A lysine, one residue from the C terminus of the YcfA-like protein, stands out in a site made mostly of hydrophobic side chains and loop backbone. This protein is our target, and the binder is a nanobody, followed here through a ranked series of variants. Every structure and binding outcome below is a computer prediction, with designs compared by a modelled interface score, and nothing has been measured.

Target sequence: MNMLNARHLKTLSLIFSVPTPSALEWRKIEVLFIALGAKVSEGKGSRVRFEINNVVASFHRPHPDKEAKIYQVRDAKTFLETIGVKP

Starting nanobody: QVQLQESGGGLVQAGGSLRLSCTTSGFTNPIINLSWFRQAPGEEREFVGEIQTVFGTTRYADSVKGRFTISRDNAKNTFYLQMNSLKTEDTAVYYCARRRPGAGGSVRAEDFDPWGQGTQVTVSS

This is the structural model for those sequences.
Amino acid sequence: MNMLNARHLKTLSLIFSVPTPSALEWRKIEVLFIALGAKVSEGKGSRVRFEINNVVASFHRPHPDKEAKIYQVRDAKTFLETIGVKP
Amino acid sequence: QVQLQESGGGLVQAGGSLRLSCTTSGFTNPIINLSWFRQAPGEEREFVGEIQTVFGTTRYADSVKGRFTISRDNAKNTFYLQMNSLKTEDTAVYYCARRRPGAGGSVRAEDFDPWGQGTQVTVSS
């Protein structure tokens, strides 16, 4: 339970890709954050908040599309870098 | 419940080599960054190096670059510090420590939890 699985590692690879992907599903990003130990808080509507050790990232889940917007992938990258996950 | 345990310390002659182990247990979430520190008597604890486990990236204090290497076993429950070309200045208690996720890149003691108990390395001339 102390390792990311192959799906998590693929999602990580995609988040750090150049160019930033447009087809990465939001659900995969959320699952990755949870696997890294993020606490999840639901807000009003589509709002969701992730926290690891006082580092916070807030998002609106995309709707109706399944795919994360490019700026959301970039925000996810920033959250990962802040918690110490960098290439 | 989470634990880090160092082993492999001992007495070695200058110019020699030694490999330390850091065995992990009880972790339910991935260890993202694992660091080695050392402390000589009467001195402040000194950062030695760190491995980022997701991408395998390592970094080292200038005093040990080119001589020390951090790695991880295939089972992912043990980290190693390979120390080559040892000098008397490397004499210290060596600790492994897990960086708290989100603590940034600093080397402040409170940014790490848990810490191992330490293993003594003594380099004789």
């Amino acid at each position: 339970m102390n390792m990311l699985n192959a799906r998590h590692l693929k999602t990580l690879s995609l988040i750090f890709s150049v160019p930033t992907p447009s087809a990465l599903e939001w659900r995969k990003i959320e699952v990755l954050f949870i696997a890294l130990g993020a606490k999840v808080s639901e807000g009003k509507g589509s709002r969701v908040r992730f926290e690891i050790n006082n580092v916070v990232a807030s998002f609106h889940r995309p709707h109706p599309d399944k795919e994360a917007k490019i700026y959301q992938v970039r925000d996810a990258k920033t959250f990962l870098e802040t918690i110490g996950v960098k290439p | 419940q989470v634990q880090l345990q160092e082993s492999g310390g001992g007495l070695v002659q200058a110019g020699g080599s030694l490999r330390l182990s850091c065995t992990t247990s009880g972790f339910t979430n991935p260890i993202i960054n694992l660091s080695w520190f050392r402390q000589a008597p009467g001195e402040e604890r000194e950062f030695v190096g760190e491995i980022q486990t997701v991408f395998g990236t390592t970094r080292y204090a200038d005093s040990v670059k080119g001589r020390f290497t951090i790695s991880r076993d295939n089972a992912k429950n043990t980290f190693y510090l390979q120390m080559n070309s040892l000098k008397t200045e490397d004499t210290a208690v060596y600790y492994c420590a897990r960086r708290r996720p989100g603590a940034g890149g600093s080397v402040r003691a409170e940014d790490f939890d848990p810490w191992g108990q330490g293993t003594q390395v003594t380099v004789s001339s």

Numbering runs sequentially along each chain, with no antibody scheme, and the target's lysine is Lys86. The nanobody approaches with Pro30 and Ile32 in CDR1, Gln52, Val54 and Phe55 in CDR2, and Pro101 in CDR3. Each design is made from, and compared with, the parent sequence, meaning the best one so far.

The first design carries P101Q. The binder's Pro101 rests against the target's Ile52, and its backbone hydrogen-bonds to neighbouring Asn53. Predicted affinity falls. No reliable pose emerges, but proline's compact, rigid ring may help shape CDR3 in a way that flexible glutamine cannot.

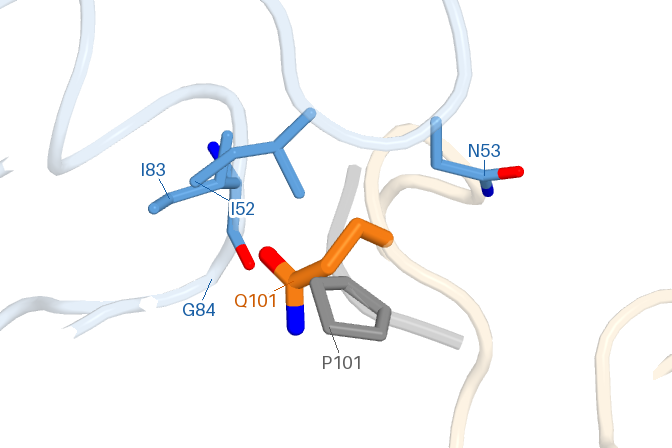
P101Q overlaid on the parent pose near target Ile52 and Asn53, with the old side chain gray, the new one orange and target residues blue. In every panel, a dashed line is a polar contact in that particular model; the text follows the consensus of the predictions, so the two can differ.

One position along, G102S replaces a glycine that only grazes the target's Asn53, Val55, Thr82 and Ile83. The substitution is expected to hurt. The binding geometry becomes uncertain, and a small polar group may be a poor match for this largely nonpolar patch.

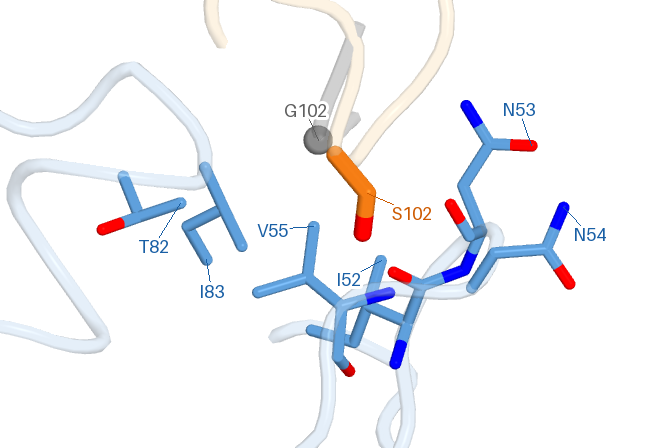
G102S overlaid on the parent pose, among target Asn53, Val55, Thr82 and Ile83.

In CDR2, F55Y adds a hydroxyl to a ring that lies against the target's Phe16, Val85, Lys86 and Pro87. Predicted affinity is about the same, and the parent sequence stays. Tyrosine keeps the Lys86 and Pro87 contacts and trades the other two for target Leu12, suggesting that either aromatic ring can cover this surface.

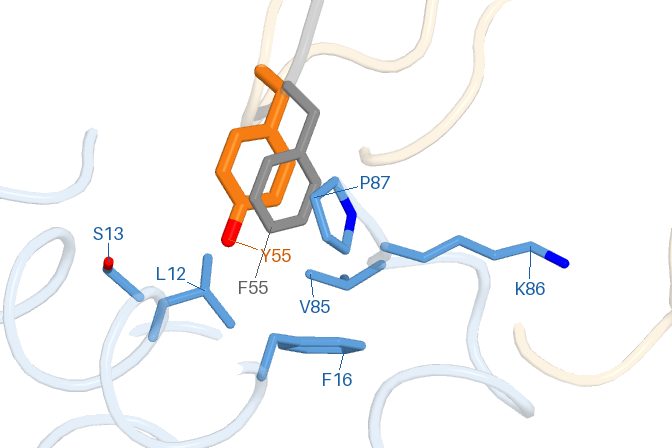
F55Y with target Leu12, Phe16, Val85, Lys86 and Pro87.

F55L exchanges that same ring, with the same neighbours, for a branched aliphatic side chain. Predicted affinity decreases, and the nanobody cannot be placed with confidence. Since tyrosine is tolerated, the position probably needs a broad, flat face more than hydrophobicity alone.

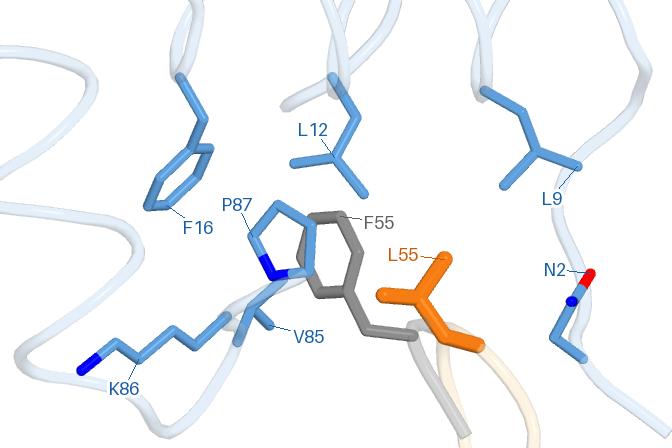
F55L with target Leu12, Phe16, Val85 and Pro87.

Q52Y/G102A alters two binder loops. Gln52 hydrogen-bonds to the backbone of target Lys86, while Gly102 skims the patch around target Thr82. This design is inferior by the score and has no dependable pose. Losing the glutamine's hydrogen bond is a plausible cost, though the alanine could also contribute.

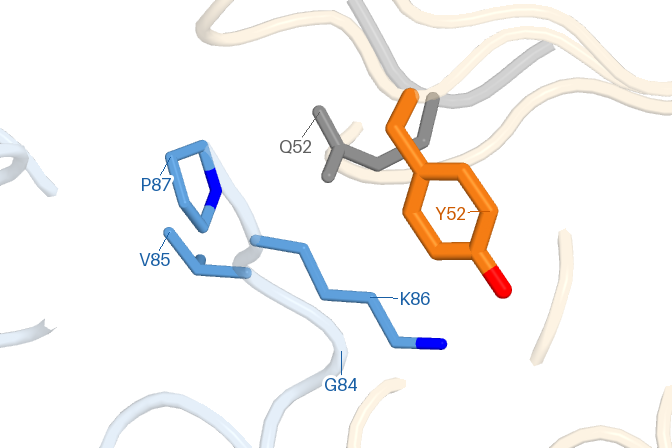
Q52Y beside the target stretch from Gly84 to Pro87.

Q52N/F55V shrinks both the glutamine that bonds to the target's Lys86 backbone and the ring that covers its C-terminal tail. Predicted affinity falls, leaving the contacts unresolved. Both replacements may be too short to reach their partners, but their effects cannot be separated.

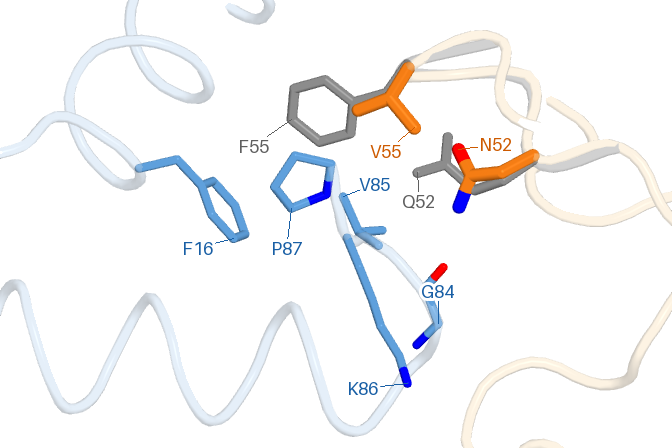
Q52N/F55V overlaid on the parent pose, with target Phe16 and Gly84 through Pro87.

In CDR1, I32N puts an amide where the binder's isoleucine nestles against target Leu36 and Val85. Predicted affinity falls sharply. There is no trustworthy pose to inspect, but the two side chains are similar in size, so the likely penalty comes from placing a polar group against hydrocarbon that offers it no hydrogen bonds.

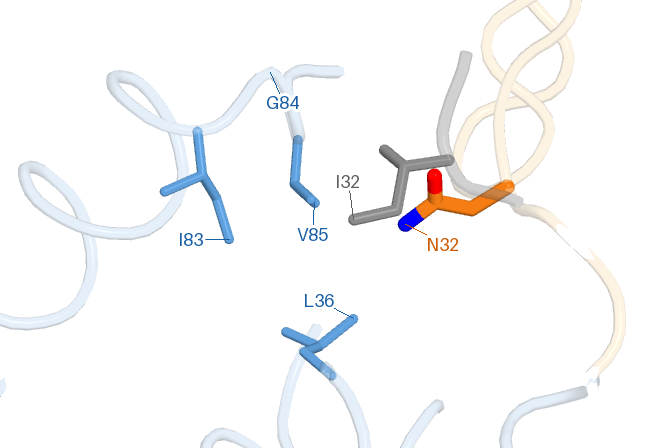
I32N overlaid on the parent pose, near target Leu36, Ile83, Gly84 and Val85.

P30S changes a binder proline that leans on the target's N-terminal Asn2, Met3 and Leu4. The design is inferior by the score, and its placement is unclear. Serine offers less nonpolar surface and more backbone freedom, either of which could loosen CDR1.

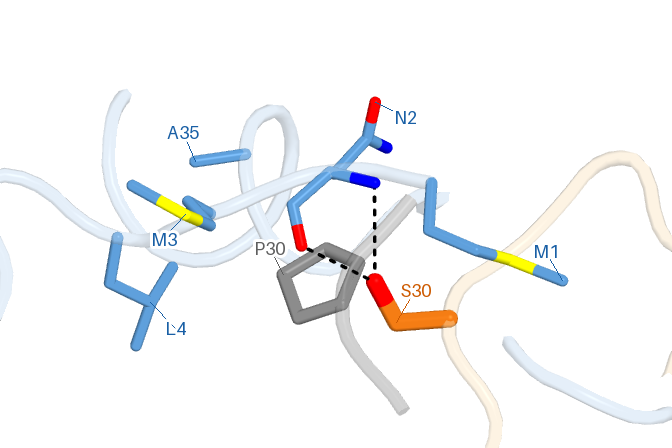
P30S with target Met1 through Leu4 and Ala35.

G105D introduces a negative charge at a CDR3 glycine that has no lasting contact with the target. Predicted affinity rises, and this becomes the parent sequence. The new Asp105 forms a salt bridge with target Lys86. The gain probably comes from pairing the lysine's charge, in addition to the backbone contact that the binder's Gln52 already makes.

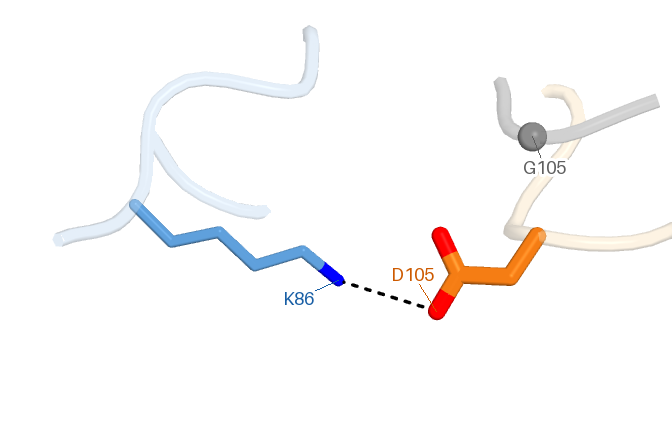
G105D and the target's Lys86.

In N29S/G102F, the outgoing Asn29 hydrogen-bonds to target Asn53, and Gly102 by now shares a backbone-to-backbone hydrogen bond with target Thr82. Predicted affinity increases, so both substitutions are carried forward. Ser29 sits against Asn53 and bonds to its backbone, while Phe102 keeps the Thr82 bond and lays its ring on target Val55 and Thr82.

Other binder residues adjust too. Asn33 gains a bond to the target's Gly84 backbone, Pro101 shifts its packing from target Asn53 to Val55, and Pro30 loses a contact with target Leu36. Covering nonpolar surface that glycine left open is an appealing explanation, but neither substitution is tested alone.

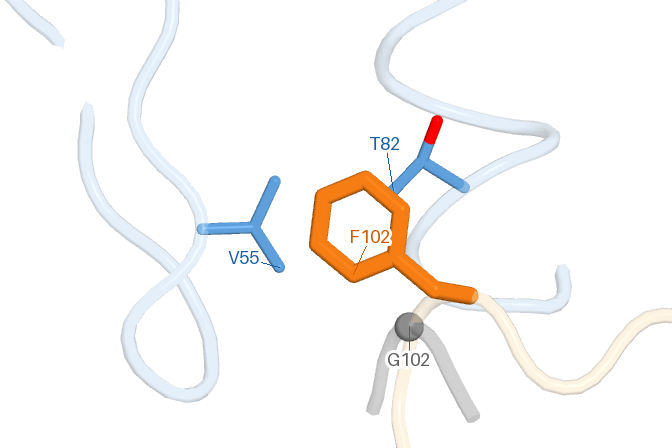
G102F with target Val55 and Thr82.

Q52D/F102R places charges at the glutamine that bonds to the target's Lys86 backbone and at the ring lying on its Val55 and Thr82. The pair is expected to hurt. Both hydrogen bonds survive, but Arg102 touches Thr82 without covering Val55, and the binder's Arg99 ends up close to the like-charged Lys86. Lost packing and repulsion may outweigh the contacts that binder Val54 and Phe55 gain with target Leu12 and Phe16.

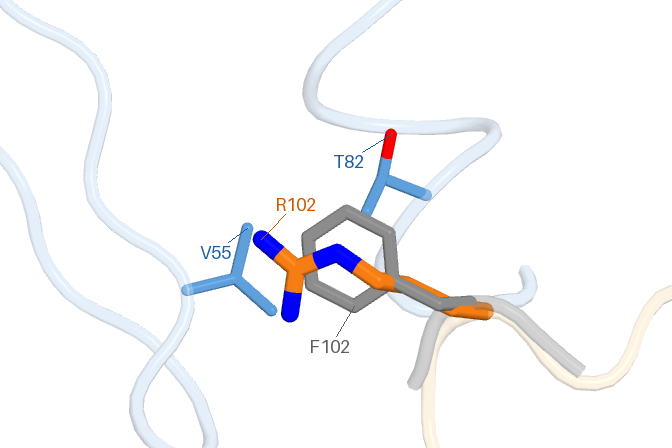
F102R with target Val55 and Thr82.

N33V removes the binder amide that hydrogen-bonds to the backbone of target Gly84. The design is superior by the score and becomes the parent sequence. Val33 only brushes Gly84, so the contacts do not explain the gain. Perhaps the hydrogen bond did little to repay the cost of stripping water from the amide, or valine better supports the local backbone.

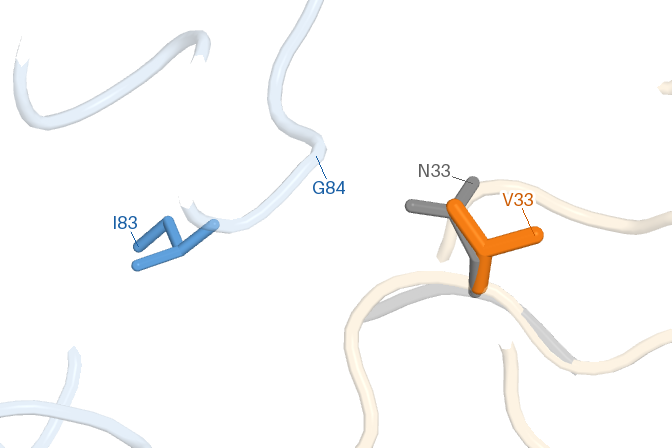
N33V next to target Ile83 and Gly84.

S29G/D105G removes two binder side chains, the serine that bonds to target Asn53 and the aspartate paired with target Lys86. Predicted affinity decreases. Each glycine makes only glancing contact with the former partner. Because Asp105 was favorable on its own, the missing salt bridge probably accounts for at least part of the loss.

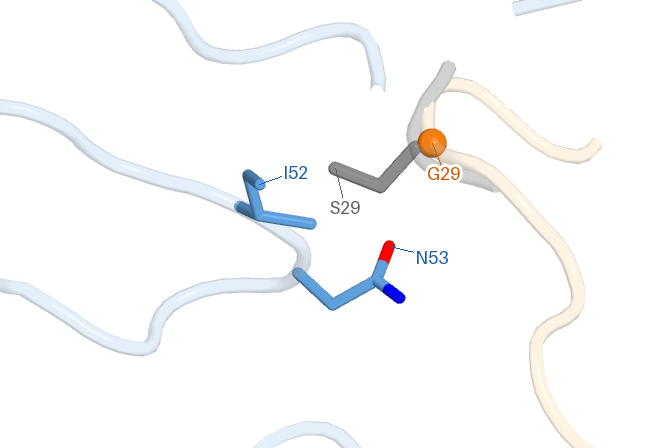
S29G next to target Ile52 and Asn53.

I31F/F102H changes an isoleucine that scarcely reaches target Met1, along with the phenylalanine on target Val55 and Thr82. Predicted affinity drops steeply. Phe31 finds no steady partner, and His102 retains Thr82 but loses Val55, while the binder's Pro30 picks up target Leu36. The lost Val55 contact echoes the arginine variant and hints that position 102 prefers a nonpolar ring, although the bulkier Phe31 may also disturb CDR1.

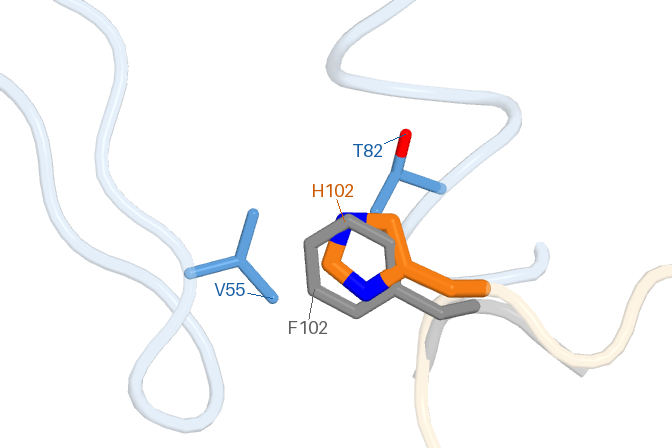
F102H with target Val55 and Thr82.

S29R/P30A replaces two binder neighbours that both hydrogen-bond to target Asn53, with the proline also resting on target Ile52. This design is far inferior by the score. Arg29 leaves Asn53 for a salt bridge with the target's Glu51 and a hydrogen bond to its Asn54, but also approaches its positively charged Lys39. Ala30 keeps the backbone bond and loses the Ile52 contact. The new polar contacts apparently cannot make up for some combination of repulsion, lost packing and a looser loop.

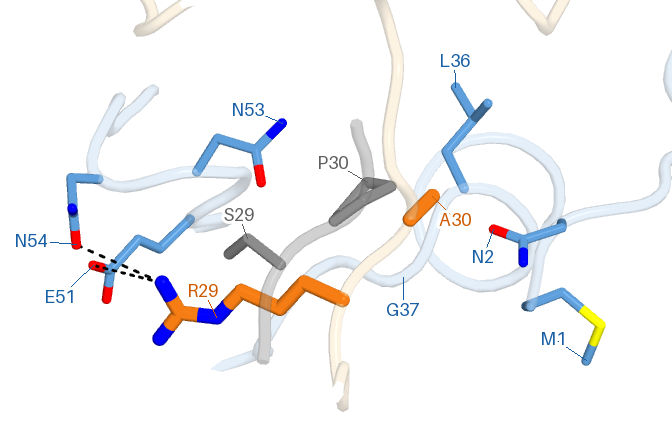
S29R/P30A with target Met1, Leu36, Glu51, Asn53 and Asn54.

R98K/G104A lies within CDR3, where Arg98 lightly touches target Asn53 and Gly104 has no consistent partner. Predicted affinity rises, and both substitutions join the parent sequence. Lys98 is just as peripheral and Ala104 also lacks a steady contact, so the interface offers no explanation. An effect on loop shape is possible, from either substitution.

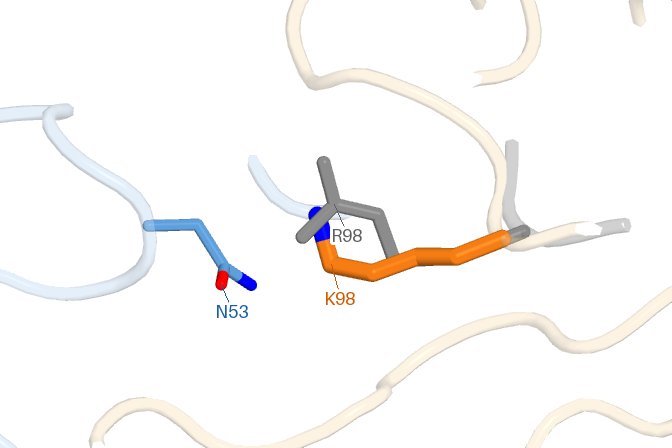
R98K and the target's Asn53.

P30Y/Q52W brings in two large aromatics. The binder's Pro30 currently touches target Met1 and Ile52 and bonds through its backbone to Asn53, while its Gln52 holds the target's Lys86 backbone. Predicted affinity decreases greatly, and no convincing pose is found. The rings may crowd these positions while removing useful contacts, though neither can be singled out.

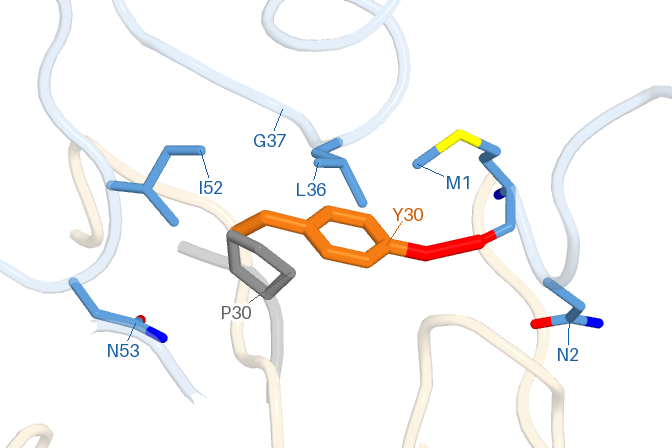
P30Y with target Met1, Leu36, Ile52 and Asn53.

The best design overall is therefore the one made by R98K/G104A. It differs from the start by N29S/N33V/R98K/G102F/G104A/G105D, is far superior in predicted binding, and has a confidently modelled interface.

Final nanobody: QVQLQESGGGLVQAGGSLRLSCTTSGFTSPIIVLSWFRQAPGEEREFVGEIQTVFGTTRYADSVKGRFTISRDNAKNTFYLQMNSLKTEDTAVYYCAKRRPFAADSVRAEDFDPWGQGTQVTVSS

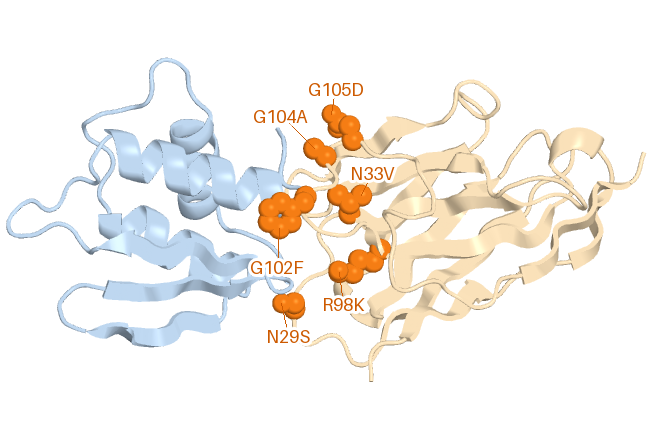
The whole final complex, with the target pale blue, the binder pale orange and side chains that differ from the start as orange spheres.

Against this target, the predictions favor a hydrophobic centre. In the final model, binder Ile32 contacts the target's Met1 and Ile83 through Val85, and binder Val54 meets its Met1, Leu36 and Val85. Binder position 33, now resting on target Gly84, does better with valine than asparagine. Position 55 calls for an aromatic ring over the target's tail, either phenylalanine or tyrosine, and prolines are preferred at 30 and 101. Phenylalanine is the best-supported choice at 102, beside target Thr82, although that evidence comes from paired substitutions.

Around this centre, the predictions favor a few well-placed polar groups on the binder: Asp105 for the charge of target Lys86, Gln52 for its backbone and, less certainly, Ser29 for the backbone of target Asn53. They argue against a polar residue at 32, an aliphatic one at 55 and the loss of either proline. The paired designs also suggest avoiding bulky replacements at 29 through 31 or at 52, and polar or charged side chains at 102.